# Changes to a minibinder against a MarR family regulator

The target was a MarR family transcriptional regulator from Chryseolinea.

Target sequence: MKIHKEFLETMLHRRSIPATPLRLRVLQCIFEYTEYFTAEQVARNLGRTEKVDSAHVSNILTQFNRSGLITRVEDEEVNMRRPGRKIKKYIWLHQYLRRISQRTSYVPIN

Starting binder sequence: EEAREDIRELIEAFRSMRRSIKKAIASASSASAEELARAVIDFLSDMIGDLKDFLRDVKDEELAEEIEELMREMRAFMEYAERVLRRQQ

Here is the predicted structure of the unmutated complex.
Amino acid sequence: MKIHKEFLETMLHRRSIPATPLRLRVLQCIFEYTEYFTAEQVARNLGRTEKVDSAHVSNILTQFNRSGLITRVEDEEVNMRRPGRKIKKYIWLHQYLRRISQRTSYVPIN
Amino acid sequence: EEAREDIRELIEAFRSMRRSIKKAIASASSASAEELARAVIDFLSDMIGDLKDFLRDVKDEELAEEIEELMREMRAFMEYAERVLRRQQ
């Protein structure tokens, strides 16, 4: 689903976040996820068309989380490279609502 | 013109989500229905705020009307979610 750029800018502006090109691309990208996502997944997706720094994306997602735009999910999954550390996963509220409704419904939503 | 198409896609996405959530609430336990209703209210409250701010800069009268209708539908769905919460008391 494509979200209008000026609406994305409004969403960031309301939360005192600069509407830089990368932040707009990240925000547009997360609307496409139907499940949890990580900074690595977002950076990989964006990297299909342009080189994107995963660490920069991680900082952006942290900023979105602090503002309430997305929610960090506590994950019991073990980090294979650093045992004992949890992988940071996020979900934005729209996808959270879809996921909850799918769990309580007998018919999946595509 | 592009904005109109983008907003109409948002409207369709909202209506699809509303249908799914109503079905889920109807089939859910009281606890799950409450959780879902609270999440709906939080989400739509944020979205209405975003749409309201976006509306300030919209000069296209048709687009403005569509946005206002979407906001009305979202408010009505919030009222539905509030009724769900009241039934659990």
């Amino acid at each position: 689903m494509k979200i209008h750029k000026e609406f994305l800018e409004t969403m960031l502006h309301r939360r005192s976040i600069p509407a830089t090109p990368l932040r707009l691309r990240v925000l547009q990208c997360i609307f496409e996820y139907t499940e949890y996502f990580t900074a690595e997944q977002v950076a990989r997706n964006l990297g299909r068309t342009e080189k994107v720094d995963s660490a920069h994306v991680s900082n952006i997602l942290t900023q979105f989380n602090r503002s309430g735009l997305i929610t960090r999910v506590e994950d019991e999954e073990v980090n294979m490279r650093r045992p004992g550390r949890k992988i940071k996963k996020y979900i934005w509220l729209h996808q959270y609502l879809r996921r909850i409704s799918q769990r309580t419904s007998y018919v999946p939503i595509n | 013109e592009e904005a109109r198409e983008d907003i109409r896609e948002l409207i369709e996405a909202f209506r699809s989500m509303r249908r799914s959530i109503k079905k889920a609430i109807a089939s859910a336990s009281s606890a799950s229905a409450e959780e879902l209703a609270r999440a709906v209210i939080d989400f739509l409250s944020d979205m209405i705020g975003d749409l309201k701010d976006f509306l300030r800069d919209v000069k296209d009268e048709e687009l403005a009307e569509e946005i206002e209708e979407l906001m009305r539908e979202m408010r009505a769905f919030m009222e539905y979610a509030e009724r769900v919460l009241r039934r659990q008391q």

Every structure and binding effect described here was computed, not measured.

Mutant 1. The I21V, S32K, D57T variant showed better predicted binding than the starting design and became the reference. Binder Val21, in helix 1, still rested against target Leu97. In binder helix 2, Lys32 only grazed target Ile100, Thr57 had no lasting contact, and Asp46 gained a salt bridge to target Arg15. No single change could be credited.

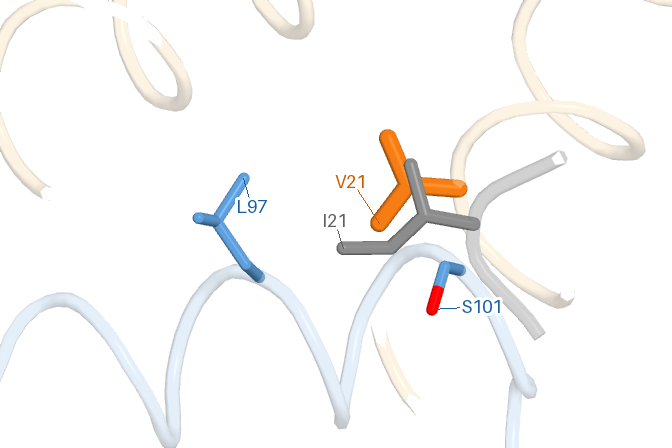
I21V beside target Leu97 and Ser101, with the old side chain gray, the new one orange and target residues blue. Each close-up shows one of several predicted models, with close polar atoms joined by dashes; the text follows the consensus of the predictions, so the two can differ.

Mutant 2. With S20E, the binder was predicted to bind about equally well, and the change was not kept. Binder Ser20 had skimmed target Ser101. The longer glutamate also came near target Arg98 and Gln102, but engaged none of them firmly.

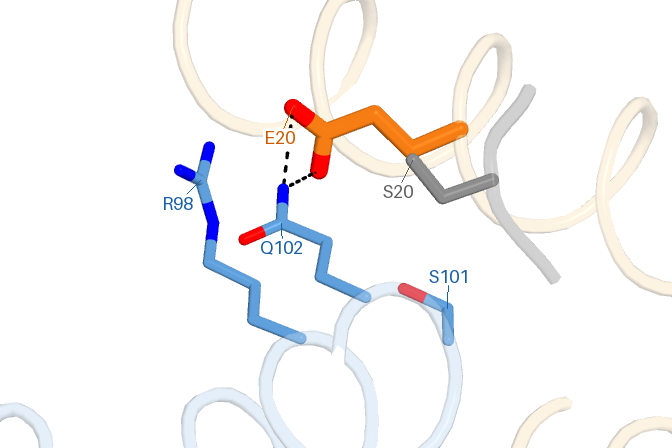
S20E with target Arg98, Ser101 and Gln102.

Mutant 3. If tested, F54R would be expected to fall far behind the reference. Binder Phe54, in helix 2, had lain against target His4, Glu6, Phe7 and Thr10, and with arginine the binder could not be placed reliably. A flexible, charged chain was probably a poor substitute for a flat ring on this surface.

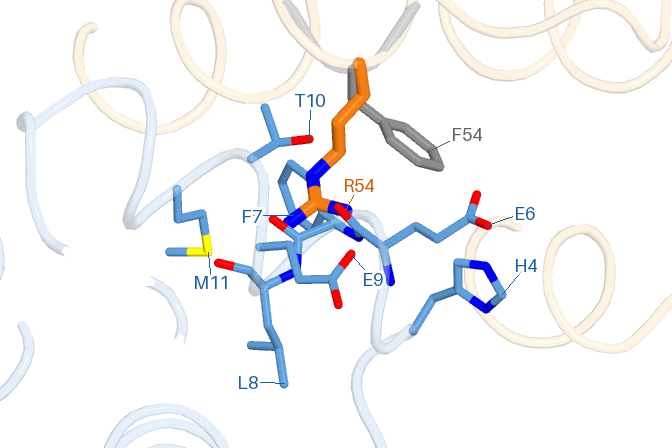
F54R laid onto the reference pose, with target residues including His4, Glu6, Phe7 and Thr10.

Mutant 4. Predicted affinity for the A3M, E9R, A13V variant stayed about the same, so the reference stood. Along binder helix 1, Met3 met target His4 as alanine had, Arg9 settled against target Met1, and Val13 reached target His94 as well as Met1. The added packing brought no evident net benefit.

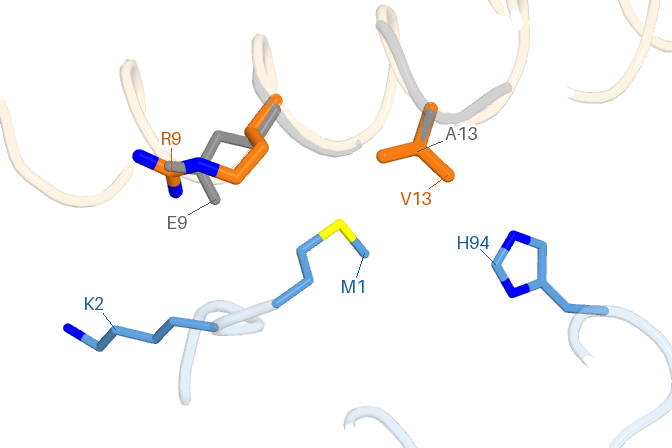
A13V and E9R near target Met1, Lys2 and His94.

Mutant 5. The L51E variant showed far poorer modelled binding. Binder Glu51 still touched target Phe7, as leucine had, so the loss likely came from the chemistry of the contact. A carboxylate pressed against an aromatic ring gives up water without gaining a countercharge.

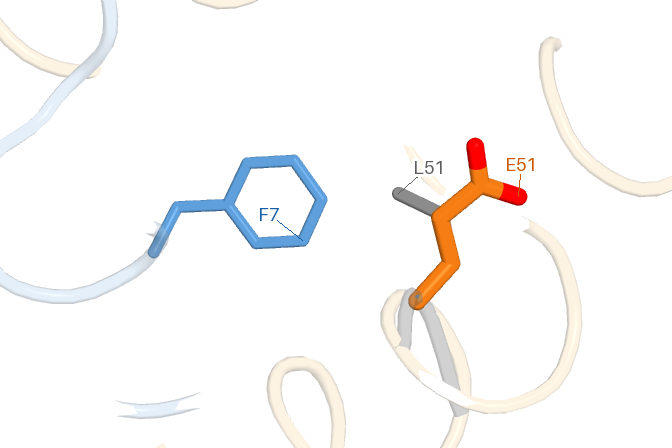
L51E beside target Phe7.

Mutant 6. With E35D, F43R and F54E, the binder was predicted to bind far worse, and no dependable complex emerged. In the reference, binder Glu35 hydrogen-bonded to target Tyr96, and binder Phe43 nestled among target Trp92, Leu93, His94 and Leu97. Replacing both that ring and binder Phe54 with charges plausibly disrupted two packing sites at once.

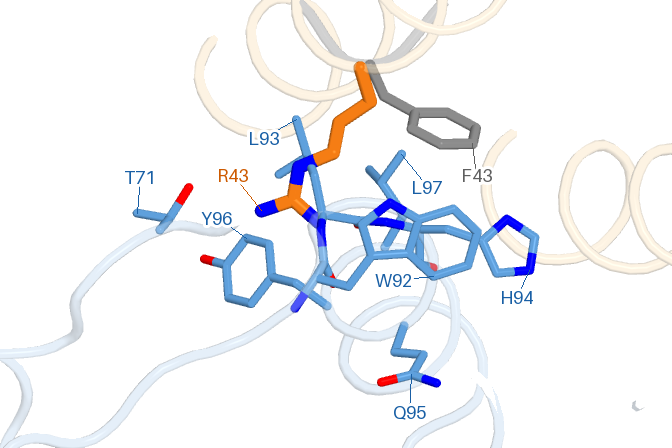
F43R laid onto the reference pose, with target residues including Trp92, Leu93, His94 and Leu97.

Mutant 7. The E2K, D6Y, A39M, F54W combination was expected to trail the reference by a wide margin, and its position on the target was uncertain. Binder Glu2 had made no stable contact, but Asp6 had hydrogen-bonded to target His4 and binder Ala39 had touched target Leu97. Bulkier residues, including tryptophan at binder position 54, may have crowded the interface.

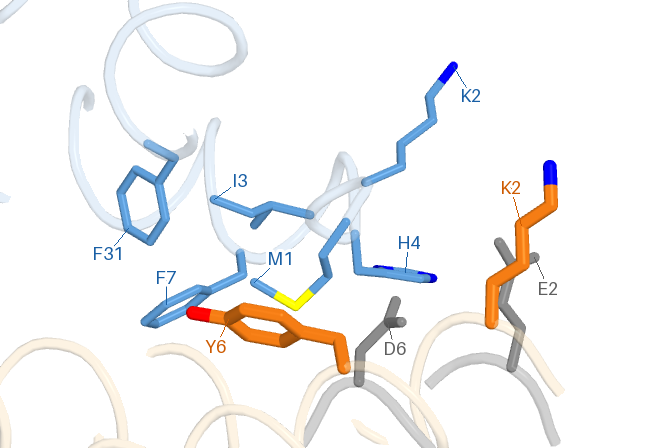
D6Y and E2K near target Met1, Lys2, Ile3 and His4.

Mutant 8. Computed affinity for E9Q was essentially unchanged, and the change was dropped. Both glutamate and glutamine only brushed target Met1 and Lys2, suggesting that the charge at this peripheral position mattered little.

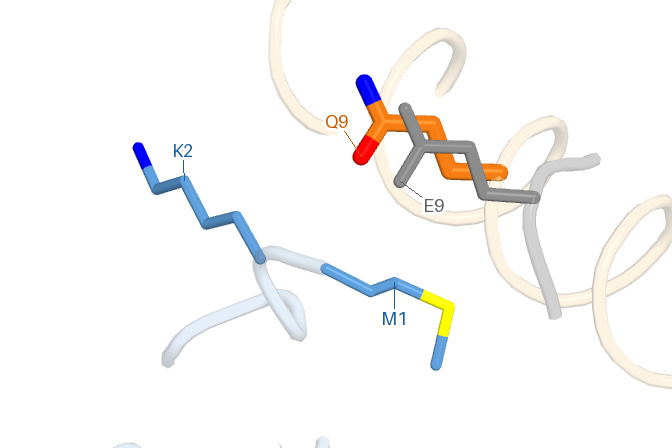
E9Q with target Met1 and Lys2.

Mutant 9. The F54Y variant showed better predicted binding and became the reference. Binder Tyr54 kept the packing against target Glu6, Phe7 and Thr10, though not His4. Binder Asp6 gained contact with target Lys2 and a hydrogen bond to the target His4 backbone. A similar ring with a polar tip may have suited this partly polar patch, although no hydrogen bond from the hydroxyl to the target appeared.

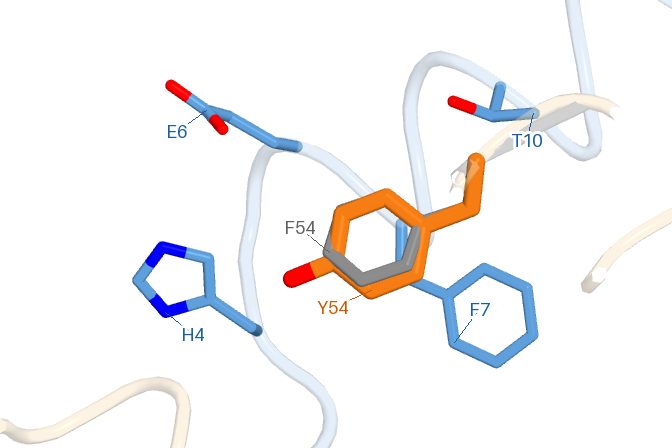
F54Y with target His4, Glu6, Phe7 and Thr10.

Mutant 10. With D6L, L36I, F43Y and D50E, the binder was predicted to bind far worse and lacked a trustworthy placement. All four positions had touched the target. Binder Asp50 had paired with target Arg14 and Arg15 while resting on target Phe7 and Met11, an arrangement that a longer acid might have strained. Leucine also could not reproduce the side-chain hydrogen bonding of binder Asp6, but the cause was not isolated.

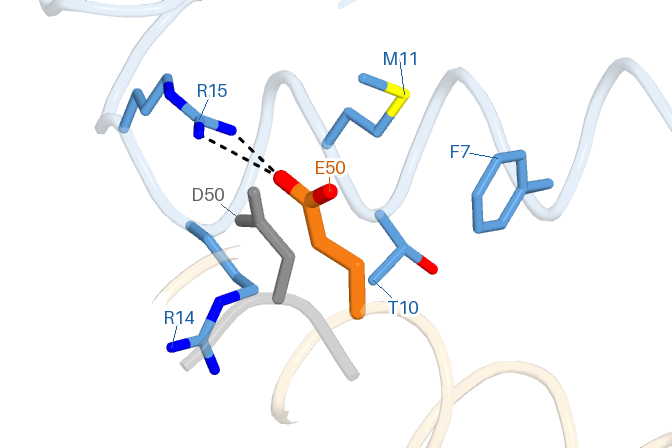
D50E among target Phe7, Thr10, Met11, Arg14 and Arg15.

Mutant 11. If tested, F14N with L51A would be expected to come out far behind the reference. Binder position 14 had no consistent target contact before or after. Binder Ala51 scarcely reached target Phe7, and binder Met47 lost that ring as binder Ile7 picked it up. Shortening the leucine probably left the ring less well covered.

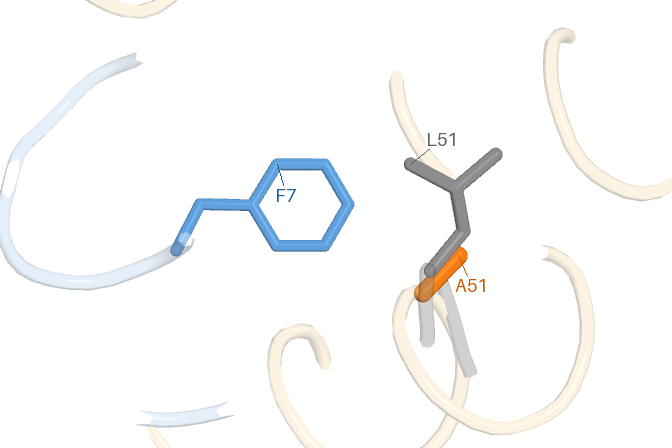
L51A beside target Phe7.

Mutant 12. Predicted affinity for the E9K, L51A variant fell steeply. Binder Lys9 lost the hydrogen bond that glutamate had made to the target Lys2 backbone in this reference, and binder Ala51 again hardly met target Phe7. Two large losses sharing L51A pointed to the missing leucine, though that change was never tried alone.

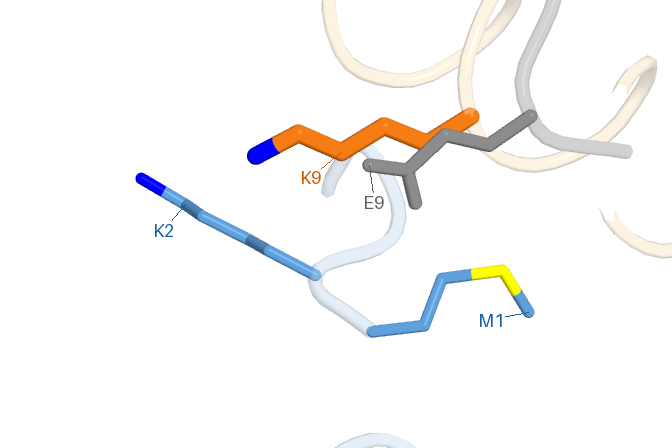
E9K with target Met1 and Lys2.

Mutant 13. The A3N, D6Q, D42Y, L51S variant showed much poorer computed binding. Binder Asn3 added a hydrogen bond to target His4, binder Gln6 added packing on target Ile3, and binder Tyr42 stayed marginal to target Leu93. However, binder Ser51 only grazed target Phe7, and binder Met47 lost it. The new contacts apparently could not offset weaker nonpolar packing around that ring.

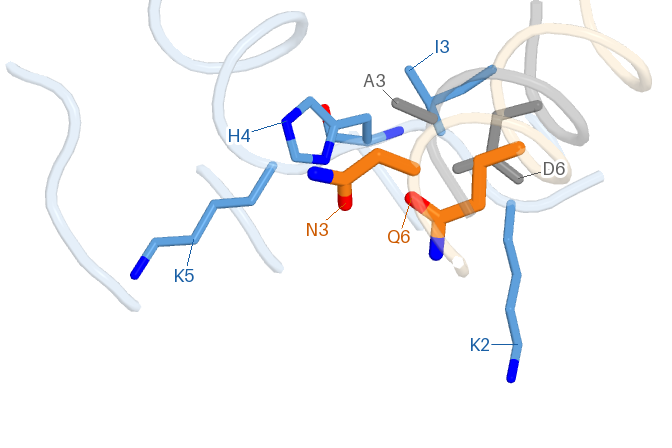
D6Q and A3N with target Lys2, Ile3, His4 and Lys5.

Mutant 14. With A13G, A39S and Y54R, the binder was predicted to bind far worse, with no reliable bound arrangement. Arginine again removed the ring facing target Glu6, Phe7 and Thr10, a likely cause given mutant 3. Glycine might also have loosened binder helix 1, and serine put a polar group where alanine had met target Leu97.

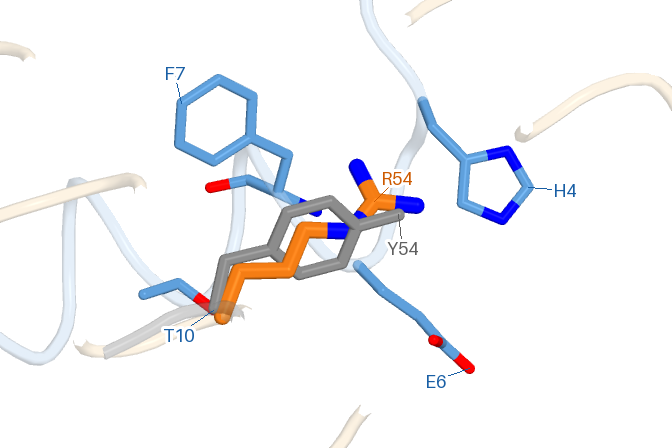
Y54R laid onto the reference pose, with target His4, Glu6, Phe7 and Thr10.

Mutant 15. The S20E, A39R pair was expected to come out ahead of the reference, and both changes were kept. Binder position 20 traded packing on target Ser101 for a salt bridge to target Arg98. Binder Arg39 retained target Leu97 and added Tyr96, plausibly through its long aliphatic stem. S20E alone had been neutral on an earlier reference, so the gain may have depended on A39R or on the altered background.

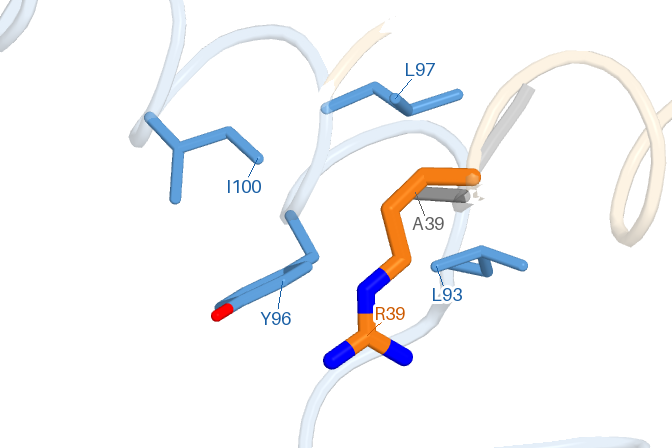
A39R with target Leu93, Tyr96, Leu97 and Ile100.

Mutant 16. Predicted affinity for the E9V, F14H, A28M, L36I variant went up, making it the reference. Binder Met28, in a loop, reached target Ile100, which alanine had not. Binder Ile36 stayed on that same residue and binder Ala24 joined them, while Val9 and His14 made only faint target contacts. Binder Glu20 exchanged its salt bridge for packing on target Arg98 and a hydrogen bond to target Ser101. Fuller nonpolar enclosure of target Ile100 was a plausible explanation, although the changes were not separated.

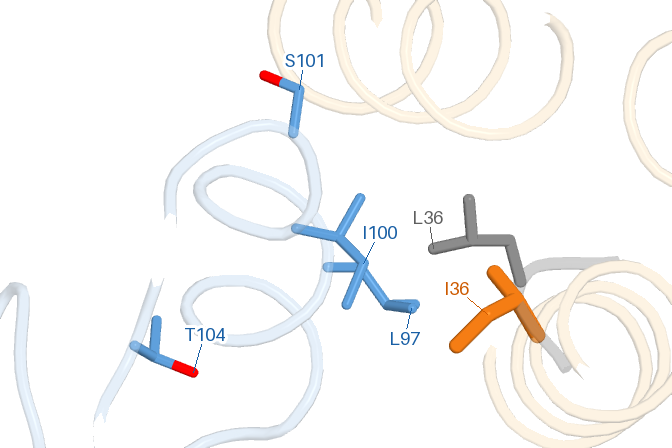
L36I with target Leu97, Ile100, Ser101 and Thr104.

Mutant 17. The A24Y variant showed poorer predicted binding and was set aside. Tyrosine kept alanine's contacts with target Ile100 and Ser101 and added Thr104. However, binder Met28 lost target Ile100, and binder Glu20 lost target Arg98 and Ser101. The large ring seemed to displace its neighbours.

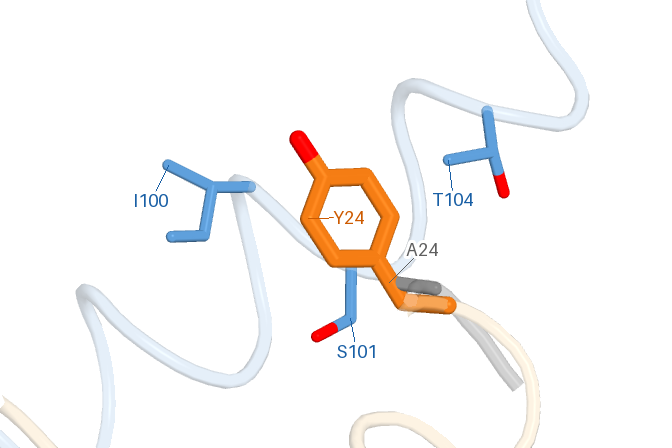
A24Y with target Ile100, Ser101 and Thr104.

Mutant 18. With G49E, L51F and Y54T, the binder was predicted to bind far worse, and its placement became uncertain. Binder Gly49 had only skirted target Arg14, whereas binder Leu51 and Tyr54 had both pressed on target Phe7. Enlarging one and shrinking the other probably spoiled that fit.

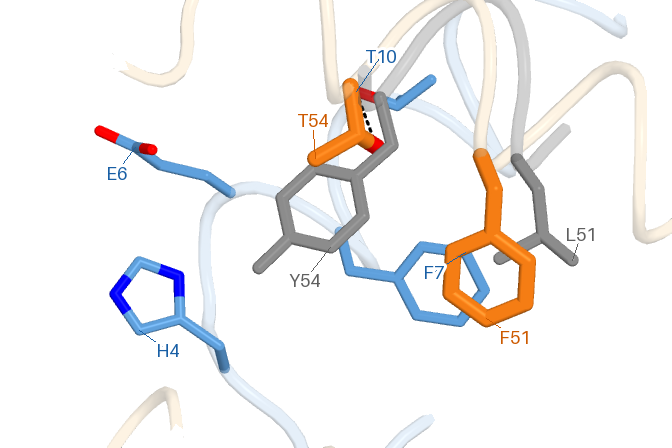
Y54T and L51F with target His4, Glu6, Phe7 and Thr10.

Mutant 19. If tested, I25L would be expected to come out about level with the reference, and it was not kept. Neither isomer made lasting target contact from this site in binder helix 1.

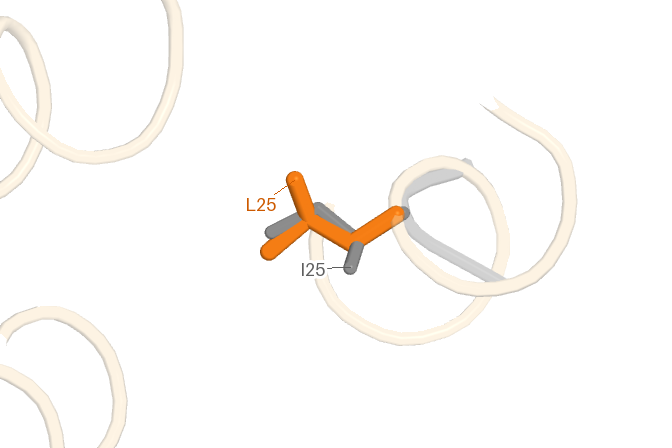
I25L, with no target residue close enough to be drawn.

The best design was mutant 16, with far better predicted binding than the start. It carried E9V, F14H, S20E, I21V, A28M, S32K, L36I, A39R, F54Y and D57T.

Final binder sequence: EEAREDIRVLIEAHRSMRREVKKAIASMSSAKAEEIARRVIDFLSDMIGDLKDYLRTVKDEELAEEIEELMREMRAFMEYAERVLRRQQ

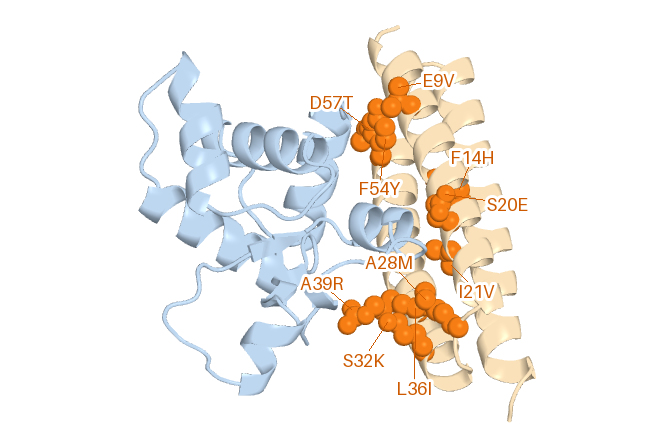
The whole final complex, with the target pale blue, the binder pale orange and side chains that differ from the start as orange spheres.

The predictions favored close packing around target Phe7, with leucine at binder position 51 and tyrosine, ahead of phenylalanine, at 54. Nearby, the best design kept binder Asp46 and Asp50 paired with target Arg14 and Arg15. It also kept binder Asp6 against target Lys2, and binder Phe43 against target Trp92, Leu93 and His94, though none of these binder residues was changed alone.

Around target Leu97 and Ile100, the favored design offered nonpolar side chains at binder positions 17, 21, 28, 36 and 40, with a small alanine at 24. Binder Glu20 and Arg39 bordered this patch, the former meeting target Arg98 and Ser101 and the latter ending up on target Pro108. The predictions argued against glutamate at binder position 51, arginine at 54 and a bulky ring at 24. From combined changes only, they also disfavored small residues at 51 and any other replacement tried for the ring at 54.